The binder covers a mostly helical surface on the sensor of an ECF-type sigma factor from Flavobacterium, where nonpolar patches lie among many lysines and arginines. The binder is a 72-residue minibinder with three helices and a long acidic loop. All structures and binding effects here are computed estimates, untested by experiment.

Target: MRKKLTLLLILIVSVSFAQGGMKEKKEKIKALKVAYITEKLDLTTEEAQKFWPVYNAFDDKQFEIKHNKMKAIVNQFENGGFESLSDKEALDLITKMEDYEDEMHALKKRYLKDLLKVLPPKKVIRLKKAEDEFNRKLLREFRGRKN

Starting binder: SPLLSSAIDVVLTLLSPQLGVDVEEEEEDGEVDFNDNDEDAILVIEFIAQDNDKAFRLAILVVVYFEEQASQ

Here is the predicted structure of the unmutated complex.
């Protein structure tokens, strides 16, 4: 059996299905992200109560789409890789990848509409920047870790 | 595994300039107790790729590249 495909599957599984000891750390990062975004958008209590369900519902759906896309790619490598595809199988994979992109685009459009129902547009614009700043901070903390 | 660690390192190396994070300059430890291991690196990549489509596409490309190298 191909041990190298198993290594790539471990990477994909770990990204998509981190469990055990990493659960505590993942929940801490989620809590820090919630606190960071709430502060940066200056969310009132009423805004936060309406915003977070919308954000979390989108986040869950986005995760599912991205997970299914990555899973489809990994499954193809398990089933003999790119060189083993017939033209029909390759077309099916291309179509599936395009379908995931279309689904993500539609999801983001619905999300923007839902955000504008619960937040002023100025705070909706700030959300993307706040997410980027949090992720930058997270990467800096990881790379700045001590022995 | 060396192959997995190499893939993770490539993703992190390419993400740092995209997010504006200098690899040379280090700050003090933050609020998350990160270790120098692949599990914490994957967790960081997961959070970034969730919010950043360019980062997610990068992760896919790296996976494809290393799978093709491994199959040779």
């Amino acid at each position: 059996m191909r041990k190298k495909l198993t290594l790539l599957l471990i990477l994909i599984v770990s990204v998509s299905f981190a469990q055990g000891g990493m659960k505590e750390k993942k929940e801490k990062i989620k809590a820090l992200k919630v606190a960071y975004i709430t502060e940066k958008l200056d969310l009132t209590t009423e805004e936060a109560q309406k915003f977070w369900p919308v954000y979390n519902a989108f986040d869950d759906k986005q995760f599912e789409i991205k997970h299914n896309k990555m899973k489809a790619i990994v499954n193809q490598f398990e089933n003999g890789g790119f060189e083993s595809l017939s033209d029909k199988e390759a077309l099916d994979l291309i179509t599936k990848m395009e379908d995931y992109e279309d689904e993500m685009h539609a999801l983001k459009k619905r999300y923007l509409k839902d955000l504008l129902k619960v937040l002023p547009p100025k705070k909706v614009i700030r959300l993307k920047k706040a997410e980027d700043e949090f992720n930058r901070k997270l990467l800096r903390e990881f790379r700045g870790r001590k022995n | 595994s060396p192959l997995l660690s190499s893939a993770i390192d490539v993703v992190l190396t390419l993400l740092s300039p995209q997010l504006g994070v200098d690899v040379e300059e280090e700050e003090e430890d933050g609020e998350v107790d990160f270790n120098d291991n692949d599990e914490d690196a994957i967790l960081v990549i997961e959070f970034i790729a969730q919010d950043n489509d360019k980062a997610f596409r990068l992760a896919i490309l790296v996976v494809v590249y290393f799978e093709e190298q491994a199959s040779q």

Each trial edits the current lead, initially the starting binder, and is compared with it. Edited residues belong to the binder, and the partners they contact belong to the target.

Problem 1. Loop residue Glu31 touches target Leu32 and hydrogen-bonds through its backbone to Lys28. Characterise the effect of Glu31Asp on binding.

Solution. Predicted binding is essentially unaltered, so the current lead stays. Asp31 adds a salt bridge to Lys137 and a backbone hydrogen bond to Glu141, but nearing that glutamate's negative charge may cancel the benefit.

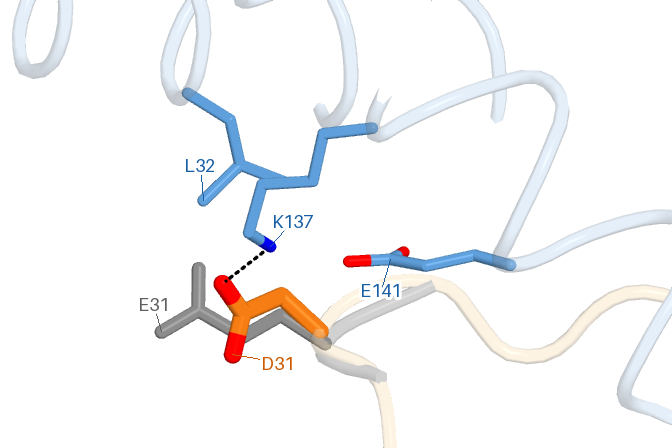
Glu31Asp beside target Leu32, Lys137 and Glu141, with the old side chain gray, the new one orange and target residues blue. Each close-up shows one of several predicted models, with close polar atoms joined by dashes; the text goes by what most predictions agree on, which may be fewer bonds.

Problem 2. Ile60, in helix 3, rests against target Lys69, Met70 and Ile73. Does Ile60Leu lose or gain affinity?

Solution. Neither, by prediction, and the edit is dropped. Leucine loses Lys69 but keeps both nonpolar partners, which probably suffices.

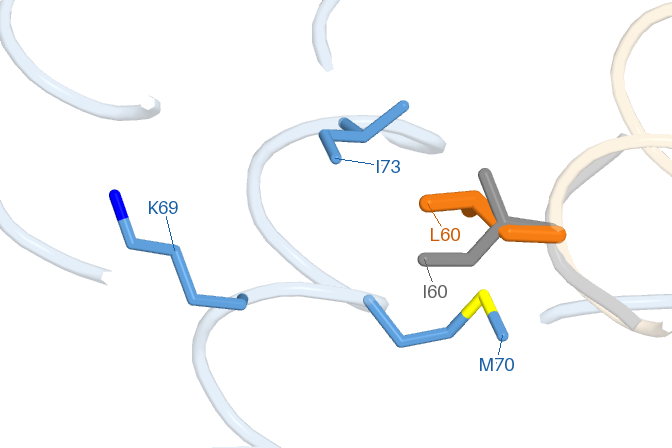
Ile60Leu with target Lys69, Met70 and Ile73.

Problem 3. Loop residue Val21 meets target Arg136, Leu139 and Arg140, while Phe56 in helix 3 meets Lys66 and Met70. How does Val21Ile with Phe56Leu look for binding?

Solution. Poor: modelled binding deteriorates, and both are discarded. Ile21 keeps its partners, but the smaller Leu56 loses Met70, and binder Gln50 loses Phe63 and a hydrogen bond to Asp59's backbone. That region may loosen, though neither edit is isolated.

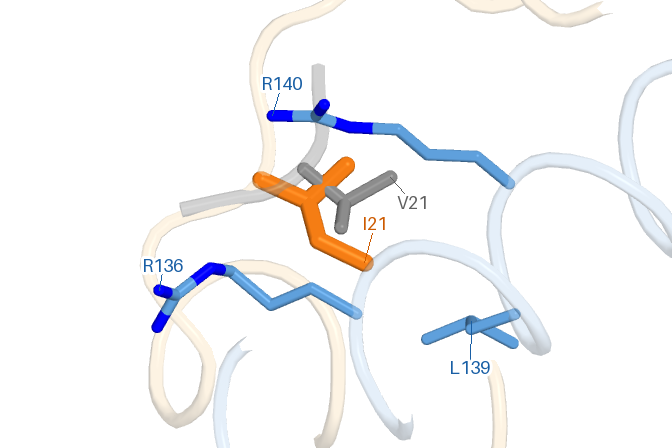
Val21Ile with target Arg136, Leu139 and Arg140.

Problem 4. Val63 and Phe66, in helix 3, make no steady target contact. Predict the direction in which Val63Leu with Phe66Tyr shifts affinity.

Solution. Neither direction: expected affinity holds level, and the current lead stays. Leu63 reaches Leu9, Ile12 and Met70, while Tyr66 finds no steady partner. Extra nonpolar contact apparently need not pay.

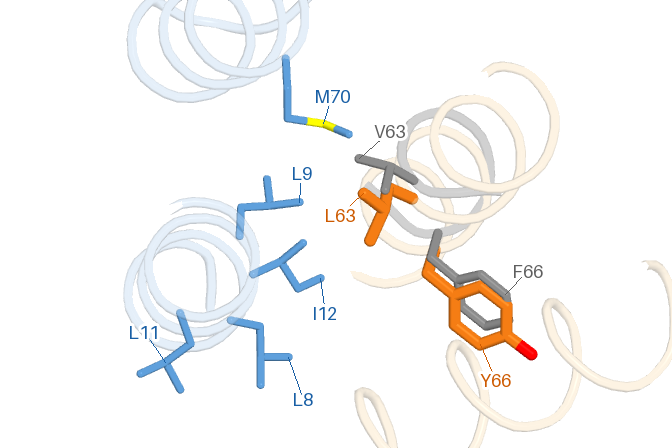
Val63Leu and Phe66Tyr near target Leu9, Ile12 and Met70.

Problem 5. Glu31 touches target Leu32 and Lys28, and Glu67 in helix 3 lies against Phe77. Characterise the effect of Glu31Asp with Glu67Leu.

Solution. Favourable: predicted binding improves, and this becomes the current lead. Asp31 repeats its earlier contacts, and Leu67 touches Val74 as well as Phe77. Since Glu31Asp alone is neutral, the gain probably comes from replacing a charge with a hydrocarbon on this nonpolar patch.

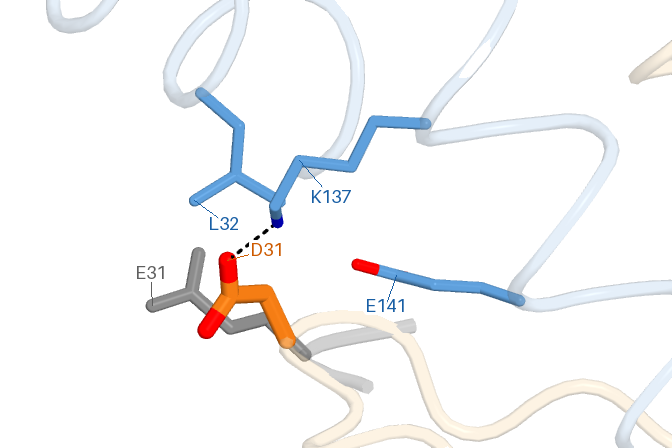
Glu31Asp with target Leu32, Lys137 and Glu141.

Problem 6. Leu19, in helix 1, touches target Leu139 and bonds through its backbone to Arg136. Gln50, in helix 2, hydrogen-bonds to Asp59, Gln62 and Lys66 and touches Phe63. Does Leu19Tyr with Gln50Gly lose or gain affinity?

Solution. It loses predicted affinity and is set aside. Tyr19 spreads onto Asp132, Asn135 and Arg136, but Gly50 retains only the backbone bonds to Gln62 and Lys66. Losing glutamine's hold on Asp59 is plausibly costly, though tyrosine may contribute.

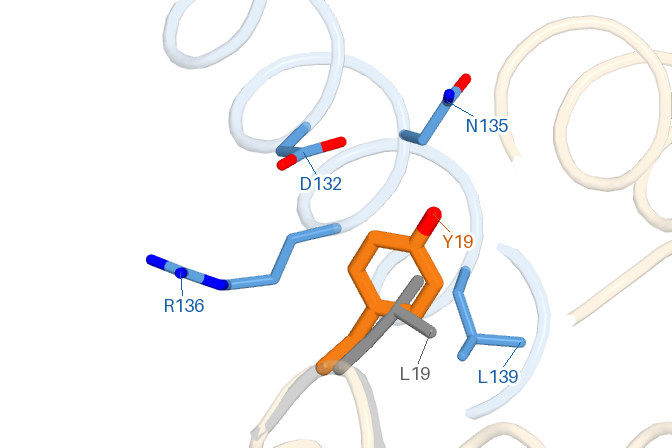
Leu19Tyr with target Asp132, Asn135, Arg136 and Leu139.

Problem 7. Loop residue Val23 leans on target Arg143. How does Val23Ala look?

Solution. Unremarkable: computed binding is about unchanged, and valine stays. Alanine has no steady partner, suggesting that this packing contributes little.

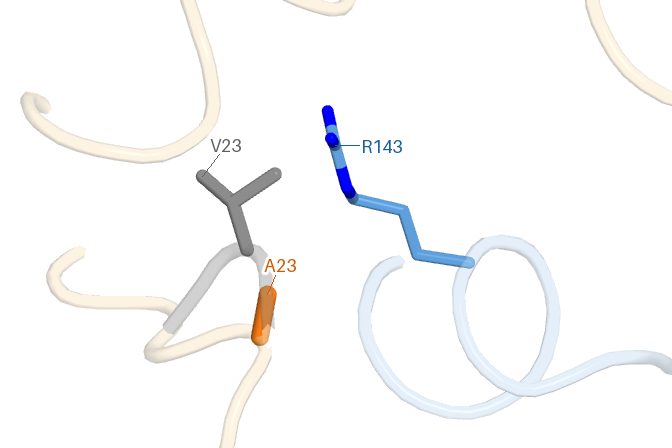
Val23Ala near target Arg143.

Problem 8. Loop residue Val32 touches target Lys25 and Ile29, with a backbone bond to Glu141. Asp40, in helix 2, touches Phe142 and forms a salt bridge with Lys25. Predict how Val32Tyr with Asp40Phe shifts affinity.

Solution. Sharply downward in the prediction, so both are rejected. The variant cannot be placed reliably on the target, leaving its contacts unknown. Phenylalanine cannot form the salt bridge, and either ring might crowd the interface.

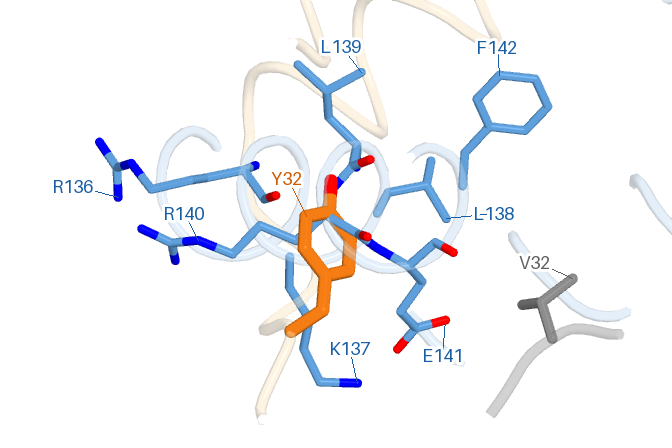
Val32Tyr laid onto the earlier design's pose, near target residues Arg136 to Phe142.

Problem 9. Loop residue Glu28 has no steady partner, and Val32 touches target Lys25, Ile29 and Glu141. Characterise the effect of Glu28Asp with Val32Phe.

Solution. Neutral: predicted binding barely moves, and neither is kept. Phe32 contacts Ile29, Leu32, Phe134, Lys137, Leu138 and Glu141, while Asp28 approaches Glu141's like charge, perhaps offsetting that packing. A ring evidently fits at 32, casting suspicion on Asp40Phe in the previous trial without clearing tyrosine.

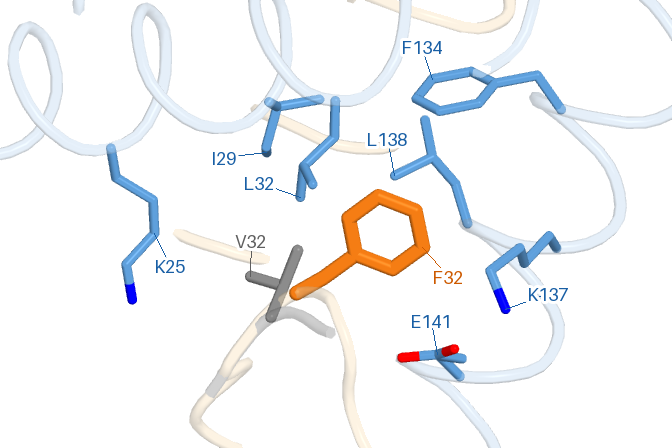
Val32Phe with target Ile29, Leu32, Phe134 and Leu138.

Problem 10. Asp31 pairs with target Lys137. Asp51, in helix 2, pairs with Lys33 and hydrogen-bonds to Asn135, but sits near acidic Asp59 and Glu131. Does Asp31Asn with Asp51Lys lose or gain affinity?

Solution. Modelled affinity falls, and the current lead stays. Lys51 bridges to both acids but faces Lys33's positive charge and loses Asn135, while Asn31 gives up its salt bridge. The new pairings apparently fail to repay the combined losses.

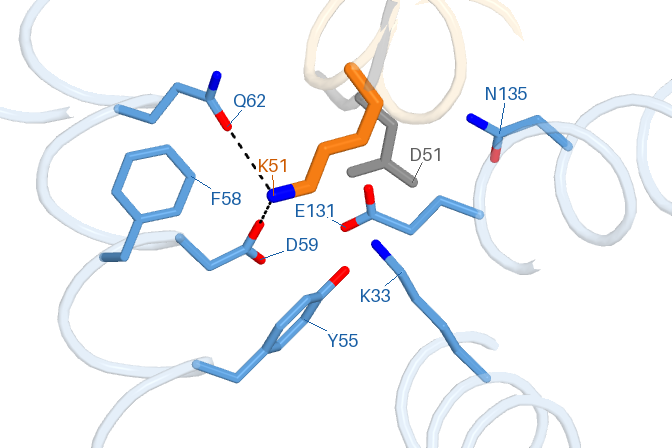
Asp51Lys with target Lys33, Asp59, Glu131 and Asn135.

Problem 11. Gln50 hydrogen-bonds to both the side chain and backbone of target Asp59. How does Gln50Tyr look?

Solution. Poor: predicted binding deteriorates, so glutamine stays. Tyrosine lies against Phe63, Lys66 and His67 but abandons Asp59, as glycine does. This single edit suggests that those hydrogen bonds outweigh aromatic packing.

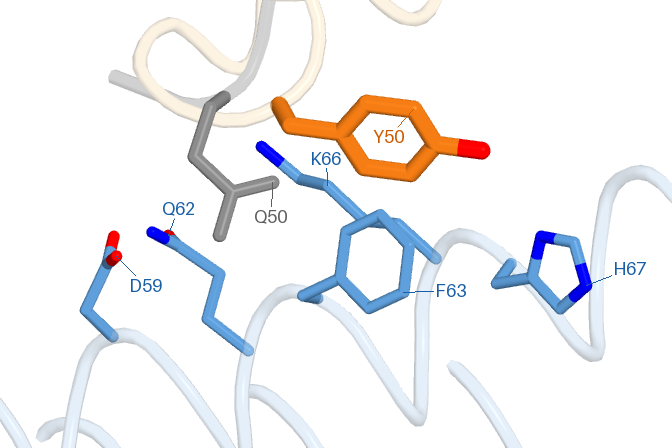
Gln50Tyr with target Asp59, Phe63, Lys66 and His67.

Problem 12. Leu15, in helix 1, only grazes target Leu139. Predict how Leu15Ile shifts affinity.

Solution. Upward: expected affinity rises, giving a new current lead. Ile15 has no steady partner, so its own contacts do not explain this. Elsewhere, binder Glu25 gains a salt bridge to Arg140 and binder Leu19 loses Leu139, so the effect may be indirect.

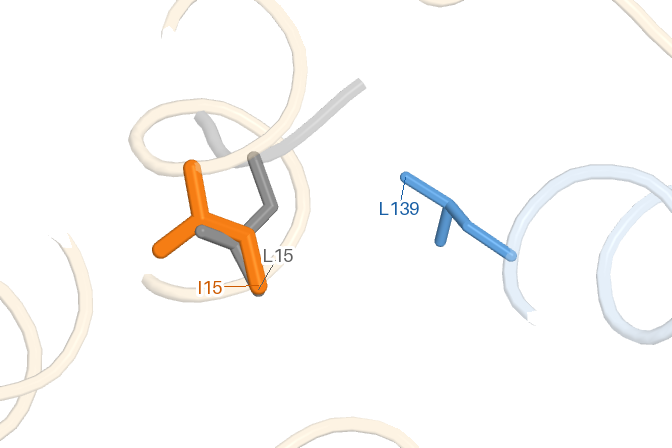
Leu15Ile near target Leu139.

Problem 13. Asp31 forms a salt bridge with target Lys137, and Asp53 in helix 3 does so with Lys66 and Lys108. Characterise the effect of Asp31Met with Asp53Gly.

Solution. Unfavourable: computed binding suffers, and both are dropped. Met31 nestles against Leu32, Phe134, Lys137, Leu138 and Glu141, while Gly53 loses steady contact. The missing charge pairs probably hurt, and glycine may also destabilise the helix.

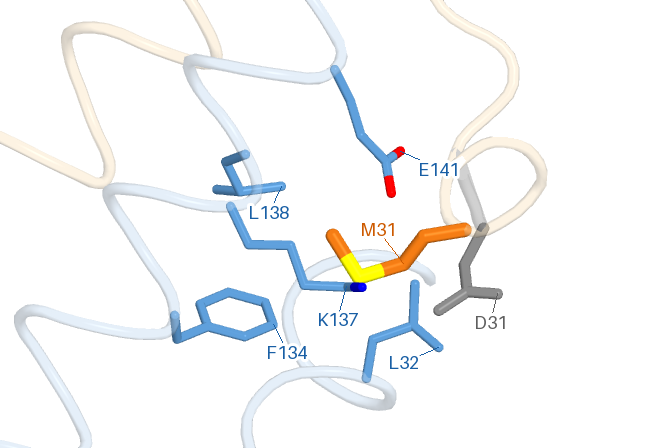
Asp31Met with target Leu32, Phe134, Lys137, Leu138 and Glu141.

Problem 14. Ile48, in helix 2, touches target Asn135 and Leu139, while Leu67 touches Leu9, Val74 and Phe77. Does Ile48Trp with Leu67Ile lose or gain affinity?

Solution. It loses a great deal of predicted affinity and is rejected. Trp48 hydrogen-bonds to Asn135's backbone and trades Leu139 for Arg136, while Ile67 keeps only Phe77. Binder Leu19 and Val21 also shed contacts. Tryptophan's bulk and isoleucine's different branching could both spoil the fit.

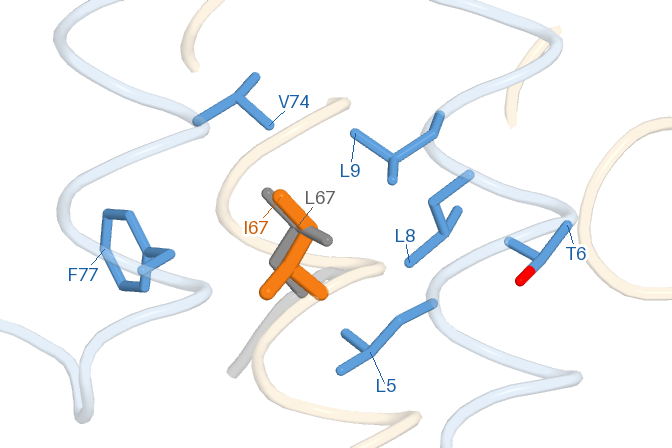
Leu67Ile with target Leu9, Val74 and Phe77.

Problem 15. Leu19 touches target Asn135 and Arg136, and Ala49 in helix 2 bonds through its backbone to Lys66. How does Leu19Phe with Ala49Glu look?

Solution. Poor: modelled binding weakens, and the current lead stays. Phe19 adds Asp132 and Leu139, and Glu49 gains no salt bridge. Binder Val21 loses Arg136, as it does alongside Tyr19, so a ring at 19 may displace its neighbour, though neither ring is tested alone.

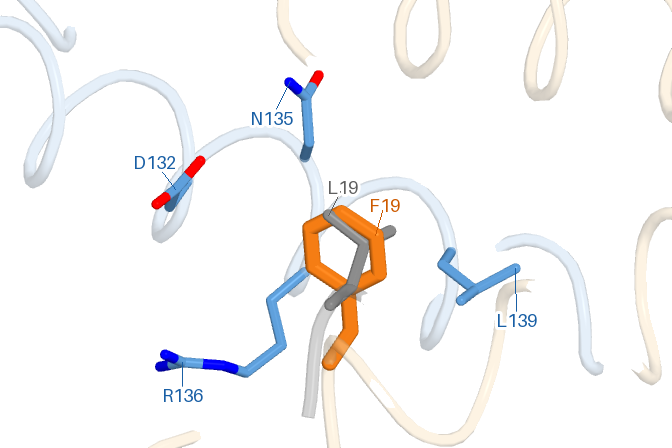
Leu19Phe with target Asp132, Asn135, Arg136 and Leu139.

Problem 16. Val10, in helix 1, has no steady partner, and loop residue Glu26 touches target Arg143 and Gly144. Predict how Val10Thr with Glu26Ser shifts affinity.

Solution. Upward: predicted affinity rises, and both enter the current lead. Thr10 still has no steady partner and Ser26 retains only Arg143, so the contacts do not account for the gain.

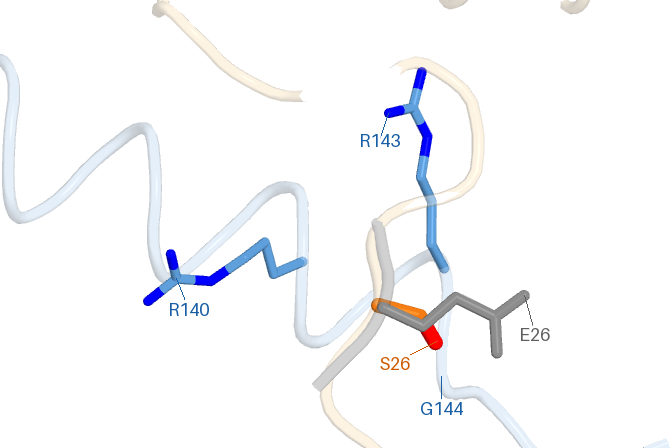
Glu26Ser near target Arg140, Arg143 and Gly144.

Problem 17. Ile60 still rests on target Lys69, Met70 and Ile73. Characterise the effect of Ile60Leu on this current lead.

Solution. Neutral: expected binding is about the same, and isoleucine stays. Leucine keeps all three partners, again suggesting that either shape serves.

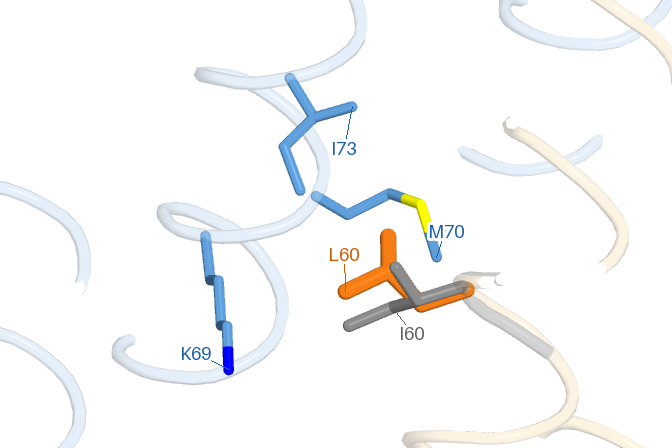
Ile60Leu with target Lys69, Met70 and Ile73.

The best design comes from trial 16 and carries Val10Thr, Leu15Ile, Glu26Ser, Glu31Asp and Glu67Leu. It is predicted to bind far better than the starting binder, with a confidently modelled interface.

Final binder: SPLLSSAIDTVLTLISPQLGVDVEESEEDGDVDFNDNDEDAILVIEFIAQDNDKAFRLAILVVVYFLEQASQ

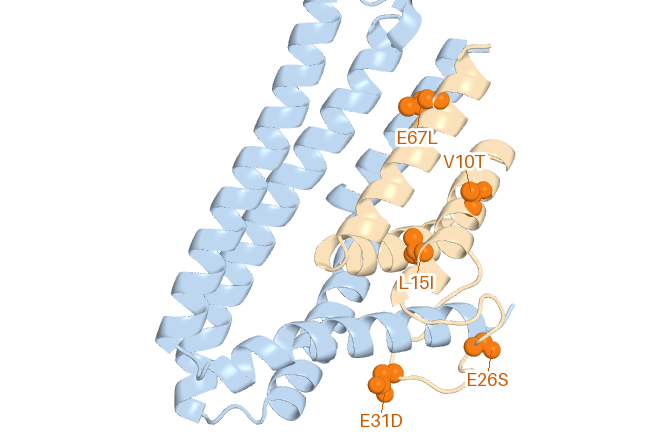
The final complex, with the target pale blue, the binder pale orange and side chains that differ from the start as orange spheres.

For this target, the predictions favour leucine at binder position 67, against target Leu9, Val74 and Phe77, and either isoleucine or leucine at 60. Binder Phe34, Leu43, Val44 and Phe47, never edited, cover the nonpolar surface around target Ile29, Leu138, Leu139 and Phe142. Ile15 and the Thr10 and Ser26 pair are favoured for unclear reasons.

Among polar contacts, the predictions favour Gln50 facing target Asp59. They also support keeping binder Asp40, Asp51 and Asp53 opposite target lysines, although that evidence comes from paired edits. With the same caution, they argue against rings at binder positions 19, 40 and 48, shrinking Phe56, and removing the charge at 31. Larger side chains appear to offer little when they cost hydrogen bonds or salt bridges.